# Mutating an antibody Fv against a nucleotidyl transferase domain

Our target was a polymerase nucleotidyl transferase domain-containing protein from the DPANN group.

Target sequence: MGWREDLDRFRGLVEKEYSPEKIILFGSRARGDEFTDSDVDLLIVSEKFENMSFRERMIKMQFLWEGDELLEALCYTPDEFEKKKRQFGIVKKGVEEGIAI

Starting design: VH: QVQLVQSGGGLVQPGGSLRVSCAASGFKLRNHFMDWVRQAPGKGFEWVGRSFVLSRRWTTEYAASVRGRFTISRHTSEDLLYLELNTVKTEDTAVYFCARWALVTIGSGRTRYIIEIWGQGTMVTVSS VL: DIQMTQSPSSVSASVGDRVIITCRASQGISNYLAWYQQKPGRAPRLLIYDASSLQSGVPSRFSGRGSGTEFTLTINSLQPEDFATYYCQQTLGSPYTFGGGTKVEIK

Computed backbone of the complex, before any changes:
Amino acid sequence: MGWREDLDRFRGLVEKEYSPEKIILFGSRARGDEFTDSDVDLLIVSEKFENMSFRERMIKMQFLWEGDELLEALCYTPDEFEKKKRQFGIVKKGVEEGIAI
Amino acid sequence: QVQLVQSGGGLVQPGGSLRVSCAASGFKLRNHFMDWVRQAPGKGFEWVGRSFVLSRRWTTEYAASVRGRFTISRHTSEDLLYLELNTVKTEDTAVYFCARWALVTIGSGRTRYIIEIWGQGTMVTVSS
Amino acid sequence: DIQMTQSPSSVSASVGDRVIITCRASQGISNYLAWYQQKPGRAPRLLIYDASSLQSGVPSRFSGRGSGTEFTLTINSLQPEDFATYYCQQTLGSPYTFGGGTKVEIK
């Protein structure tokens, strides 16, 4: 029962394919108060998301995910991330409560 | 062992409806891209549609030839995938396969997505 | 949609022969190409992915080459179990289109 092992595998695949500037785990699994079936919530920042729609980025992340848990991968370019982290919303919250992995 | 076992199918009249089932064992459907592909007798393959979960939502895509007539659905608590064929036409006569995409690693260390696992196929015949 | 064209549509061959099957894409697909074997009444079996990568459990007499728009599947020293229909498929993007097939028959 290894969501951490699944996440480590996923991180390795993302690093090879997208060379991300950062990957942030947030939500209940970052806080440590998750249920067994809680989602895995991630912020992923990469220059390689340039010229991809937001939906297309999420689909690509879903292809790399092999865990049993539902994945929520929010994918931004560095420029998009810098703008979003200054705005009230999920990205700012994720930066504040999340864990870089 | 990972496998896909299909059931259902058979004879249906034009304009009718039929359901084909696909049972997954050894993995959970909700976390995989699953395709339906058909092969008319003596012919090649035609992609029918795909299902997956994206951002916690069950998501489906369909080929233009079947959009609005076919529905991909799943059982809520089981590893069962369904293809529901509605308003069927004689040109829908085919063997229908469910299939799972798999992640594979190539020599450079990069990944690719392929259809690795196929169900055994289910014949659907649309005839008067 | 990306059209996939296979040739020949059929080939008659003997055990021990070398068989070459060609697949052409209507636009560039880099290395995103798979080859399948299908015997009558059965599901396809994956042979080659990424144009040239051999799937686990597939004999080394099967090989794939090509990139861009031109691809080949080669069977070196045809065996009795290799009489089947072979299909290519582009795996670059939806809809994931297939070639029309090449039937390899006993001479």

Every structure and outcome here came from a structural model, so take them as plausible predictions that no experiment has checked.

## 1. VH F33Y, S55G and R56L

We began with F33Y in CDR-H1 and S55G and R56L in CDR-H2, numbering each chain sequentially. The variant ranked far worse than the start.

VH Phe33 had rested against the target's Ile59, Gln62 and Phe63. VH Ser55 had hydrogen-bonded to target Glu72, and VH Arg56 had formed salt bridges with the target's acidic cluster of Asp39, Asp41 and Glu72. The variant could not be placed reliably. Losing the positive charge was one plausible cause, though no mutation was isolated. The start remained the template, our best design so far.

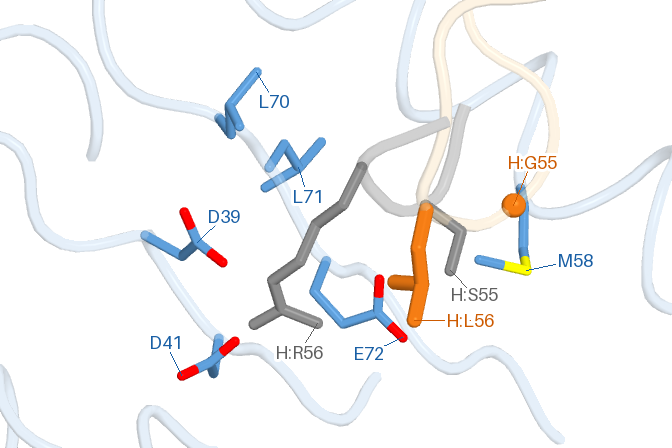
VH R56L and S55G overlaid on the earlier pose near Asp39, Asp41 and Glu72, with old side chains gray, new ones orange and target residues blue. Throughout, dashed lines are the polar contacts of just the one model drawn; the discussion ignores those that don't recur across predictions.

## 2. VH Y113P

Next came Y113P in CDR-H3, which ranked better and became the template. Proline kept the tyrosine's contact with target Phe63, and VH Leu103 now reached that ring too, although VH Arg56 lost its bridge to target Glu72. The compact, rigid proline may have let the loop settle around Phe63.

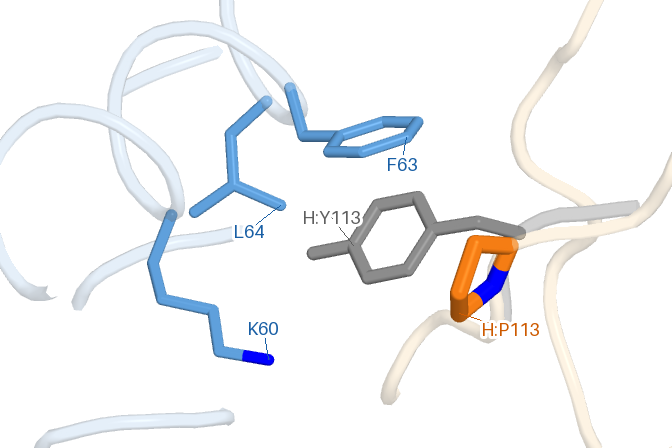
VH Y113P beside target Lys60, Phe63 and Leu64.

## 3. VH L54Y

With L54Y in CDR-H2, the design was expected to be a much weaker binder. Leucine had nestled against Arg55, Met58 and Ile59 on a target helix, whereas tyrosine left the binding mode uncertain. Its larger, flat ring probably did not fit there.

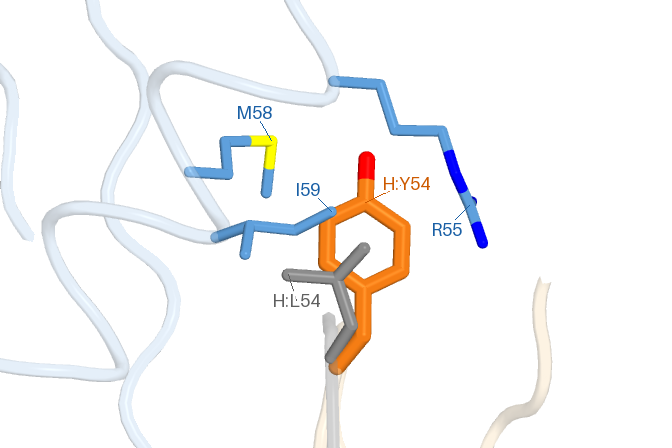
VH L54Y with target Arg55, Met58 and Ile59.

## 4. VH H32K

The CDR-H1 mutation H32K ranked better and was carried forward. Neither histidine nor lysine touched the target steadily. Elsewhere, VH Arg56 traded its bridge with target Asp41 for one with Glu72, but the contacts offered no clear explanation for the gain.

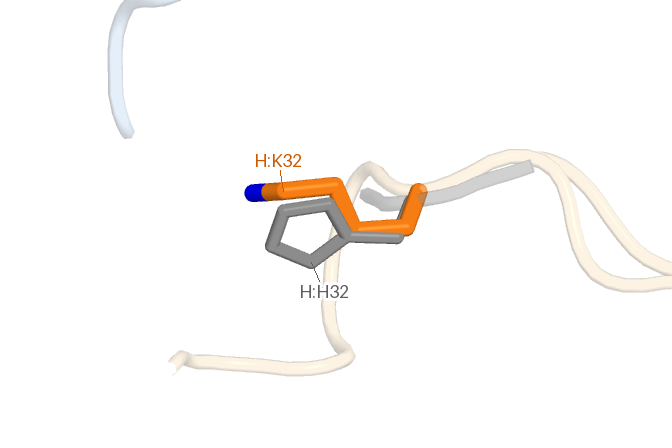
VH H32K, with no target residue near enough to draw.

## 5. VH T111D

Back in CDR-H3, T111D ranked far below the template. Threonine had made a backbone hydrogen bond to target Glu17. Aspartate instead put a negative charge beside that glutamate, so repulsion was the likely problem. VH Arg110 also lost contact with target Glu17, and VH Trp101 with target Phe63.

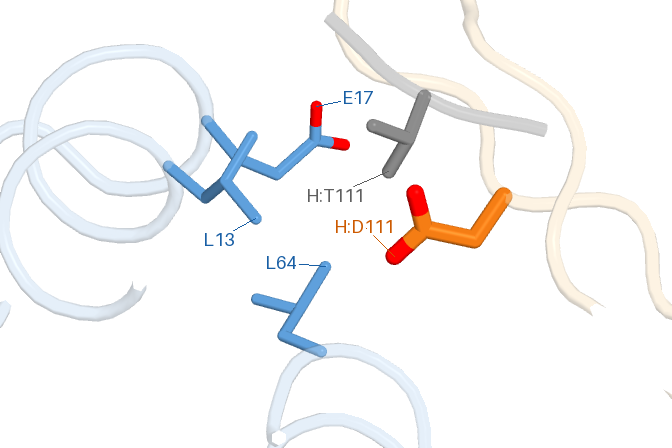
VH T111D among target Leu13, Glu17 and Leu64.

## 6. VH S55G, R56Y and L103F

This step combined S55G and R56Y in CDR-H2 with L103F in CDR-H3, and the prediction was a far weaker binder. VH Ser55 and Arg56 had engaged the acidic cluster, while VH Leu103 had covered target Phe63 and Leu64. No dependable complex emerged. The positive charge was gone again, but the glycine or the bulkier phenylalanine could also have mattered.

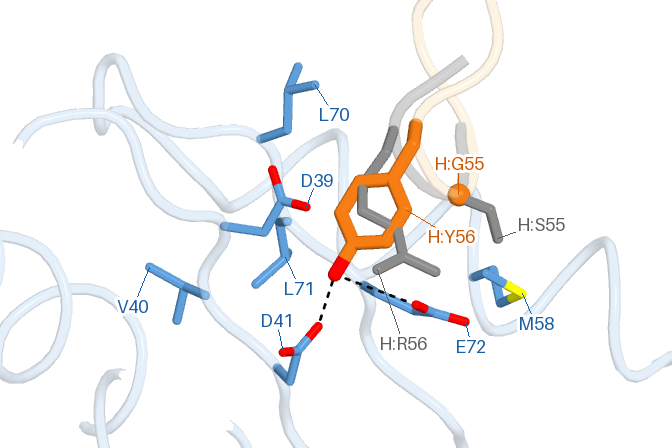
VH R56Y and S55G near target Asp39, Asp41, Leu70 and Glu72.

## 7. VH S55L

What about changing that CDR-H2 serine alone? S55L ranked worse. Its hydrogen bond to target Glu72 gave way to packing against Met58 and Glu72, and VL Leu92 lost a backbone hydrogen bond to target Lys60. A greasy side chain seemed a poor substitute for a hydroxyl beside a carboxylate.

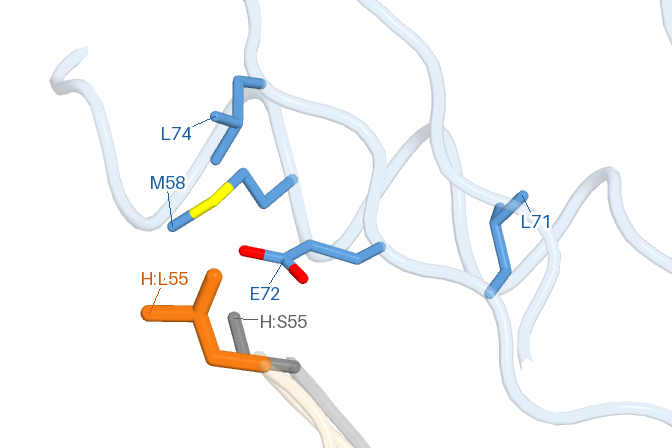
VH S55L with target Met58, Leu71, Glu72 and Leu74.

## 8. VL G93S

Over in CDR-L3, G93S left the ranking about the same. Neither residue made a lasting contact, so the added hydroxyl apparently had little to offer the target. We kept the template.

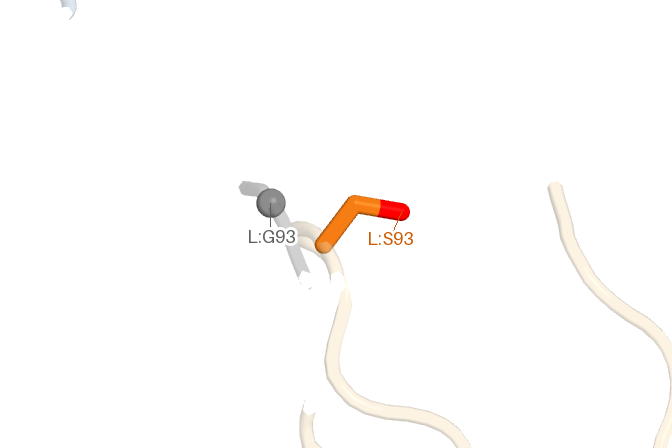
VL G93S, with no target residue within drawing range.

## 9. VH K28R, R56K and W58V

Then came K28R in CDR-H1 with R56K and W58V in CDR-H2. Together they were expected to give a stronger binder, and all three entered the template.

VH Lys56 preserved the positive charge and the packing against target Asp39, Leu70 and Glu72, now bridging to Asp39 and Asp41 instead of Asp39 and Glu72. VH Arg28 gave up the lysine's bridge to target Asp68, and VH position 58 had no steady contact either way. The bond from VL Leu92 to target Lys60 also disappeared. These contacts did not explain the gain, and no single mutation could claim it.

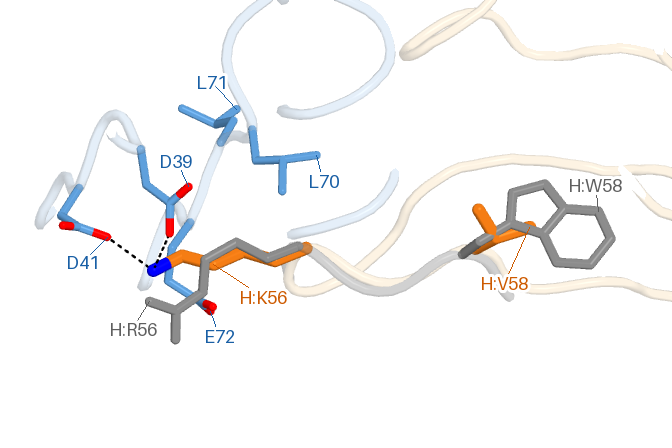
VH R56K and W58V, shown with target Asp39, Asp41, Leu70 and Glu72.

## 10. VH N31Q, L54F and K56D

Combining N31Q in CDR-H1 with L54F and K56D in CDR-H2 gave a design that ranked far worse. VH Asn31 had hydrogen-bonded to the target backbone at Gly67, Asp68 and Glu69, VH Leu54 had lain against the helix, and VH Lys56 had paired with the acids. The model found no convincing placement. A longer amide, a bulky ring and a reversed charge were all suspects.

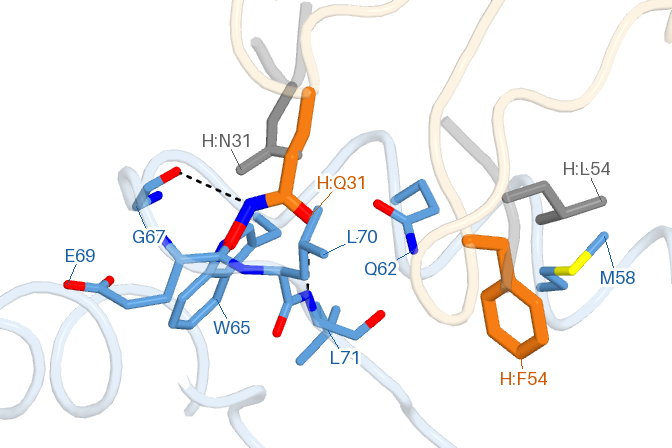
VH N31Q and L54F near target Met58, Gln62, Gly67 and Glu69.

## 11. VH R50W

A much weaker binder was predicted for R50W in CDR-H2. Arginine had only grazed target Phe63, while tryptophan met Phe54, Arg55 and Met58 in a shifted pose. VH Asn31, Leu54 and Lys56 lost contacts with target Asp68, Ile59 and Leu70, respectively. The big ring apparently won its packing at the expense of established interactions.

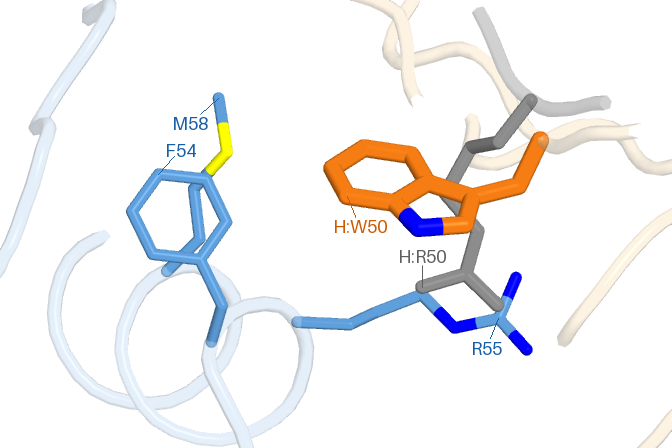
VH R50W with target Phe54, Arg55 and Met58, the old binder overlaid on the new pose.

## 12. VH F33M

In CDR-H1, F33M ranked much worse. Phenylalanine had spanned target Ile59, Gln62 and Phe63, but methionine reached only Phe63. Hydrophobicity alone seemed insufficient, probably because a flexible chain could not cover the helix as the phenyl ring had.

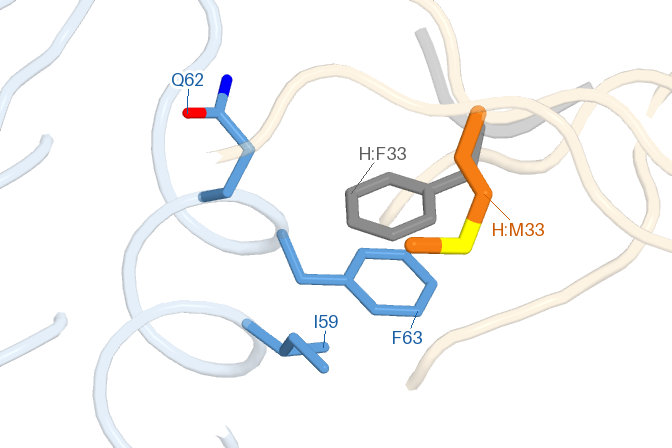
VH F33M facing target Ile59, Gln62 and Phe63.

## 13. VH L103P

The CDR-H3 mutation L103P was expected to make a stronger binder, and it joined the template. Proline held on to target Phe63 but released Leu64, which VH Thr111 picked up. VH Arg30 also gained contact with target Leu70. Proline may have steadied the loop while keeping the hydrophobic patch covered.

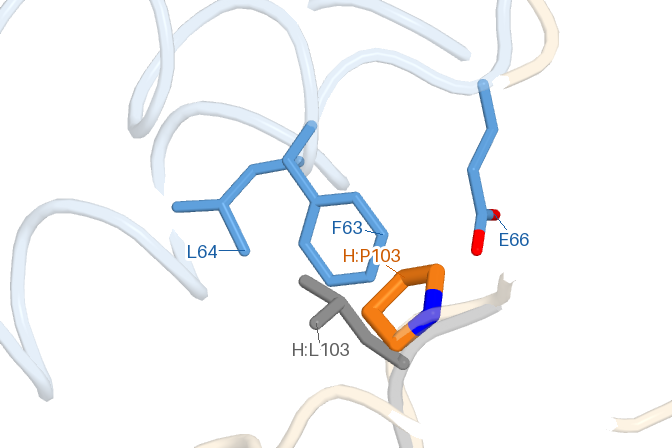
VH L103P beside target Phe63, Leu64 and Glu66.

## 14. VH G109Q

Further along CDR-H3, G109Q ranked far worse. Glycine had merely brushed target Lys16, and glutamine hydrogen-bonded to it. Yet VH Asn31, Val53 and Pro103 lost their packing against target Trp65, Gln62 and Phe63, respectively. Perhaps the loop needed glycine's small size or backbone freedom to seat the rest of the interface.

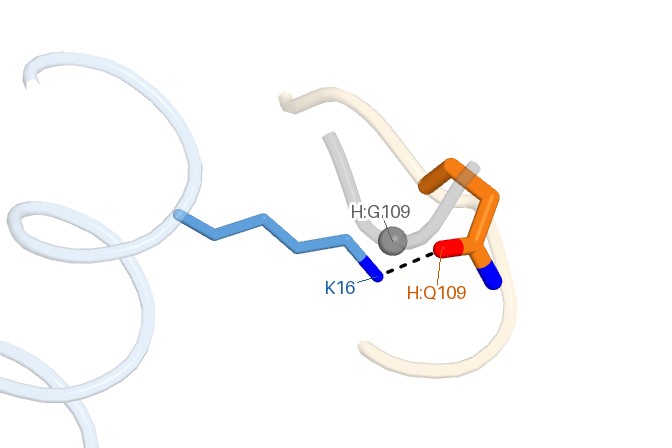
VH G109Q next to target Lys16.

## 15. VH F33D

Returning to CDR-H1, F33D was expected to be a far weaker binder. The ring that had covered target Ile59, Gln62 and Phe63 was gone, and the model could not settle on a complex. A short, charged side chain presumably suited this largely nonpolar surface poorly.

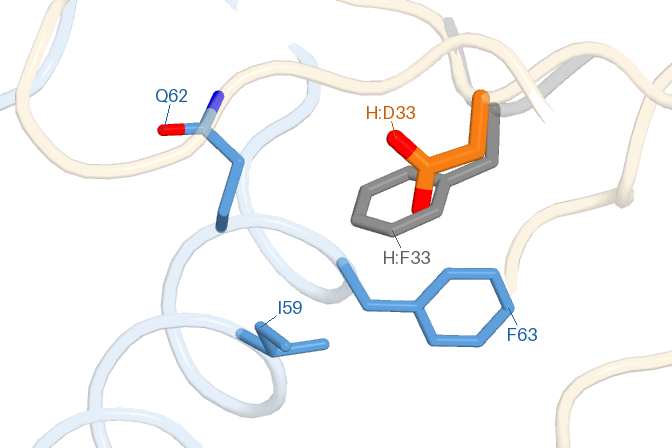
VH F33D overlaid on the earlier pose, with target Ile59, Gln62 and Phe63.

## 16. VH R30G, S55D and G109D

Here R30G, S55D and G109D changed CDR-H1, CDR-H2 and CDR-H3, respectively, and the result ranked far below the template. VH Gly30 lost the arginine's contacts with target Leu70 and the Asp68 backbone. VH Asp55 touched target Met58 but brought a like charge near Glu72, both of which serine had by now only skimmed. VH Asp109 gained a salt bridge to target Lys16, which did not rescue the combination.

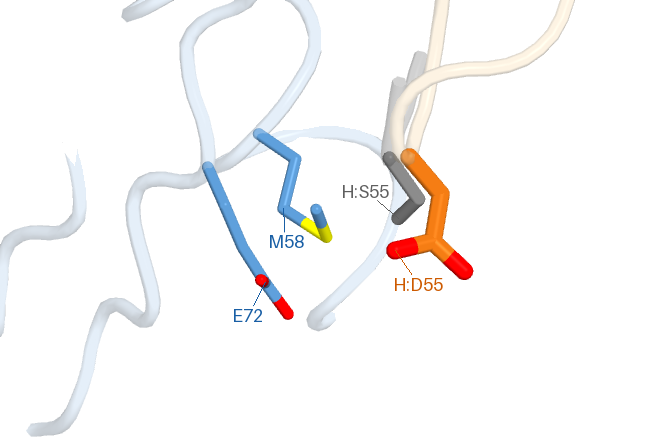
VH S55D near target Met58 and Glu72.

## 17. VH G107P

With G107P in CDR-H3, the design ranked better, and we kept it. Neither residue held a steady target contact, and VH Asn31 lost its packing against target Trp65, so the contacts left the gain unexplained. Proline may have limited the loop's flexibility.

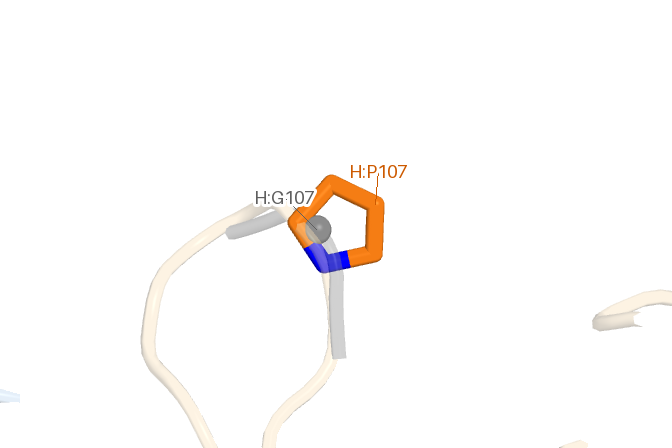
VH G107P, with no target residue close enough to show.

## What this target wanted from a binder

That step gave the best design overall, which ranked far better than the start and had a confidently predicted interface. It carried K28R, H32K, R56K, W58V, L103P, G107P and Y113P, all in VH.

Final design: VH: QVQLVQSGGGLVQPGGSLRVSCAASGFRLRNKFMDWVRQAPGKGFEWVGRSFVLSKRVTTEYAASVRGRFTISRHTSEDLLYLELNTVKTEDTAVYFCARWAPVTIPSGRTRPIIEIWGQGTMVTVSS VL: DIQMTQSPSSVSASVGDRVIITCRASQGISNYLAWYQQKPGRAPRLLIYDASSLQSGVPSRFSGRGSGTEFTLTINSLQPEDFATYYCQQTLGSPYTFGGGTKVEIK

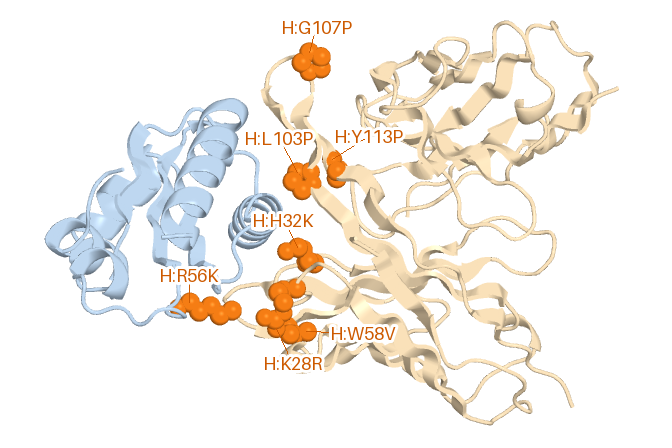
The final complex, with the target pale blue, the binder pale orange and side chains changed from the start as orange spheres.

So what did the predictions favor? At the center, they favored closely fitted hydrophobic side chains along the target's helical surface from Arg55 to Leu64. That meant phenylalanine at VH 33 and leucine at VH 54, supported by VH Phe52 and Val53, with VH Trp101, Pro103 and Pro113 gathered around target Phe63.

Around that core, they favored a positive side chain at VH 56 facing the acidic cluster, a small polar serine at VH 55, and VH Asn31 bonding to the target backbone from Gly67 to Glu69. Target Glu17 took a backbone hydrogen bond from VH Thr111 and a salt bridge from VH Arg112. CDR-H3 fared best with prolines at 103, 107 and 113 and glycine retained at 109.

The predictions argued against placing acids beside the target's acids, replacing VH Phe33, or introducing large rings at VH 50 or 54. They also disfavored new contacts that came at the cost of the central packing.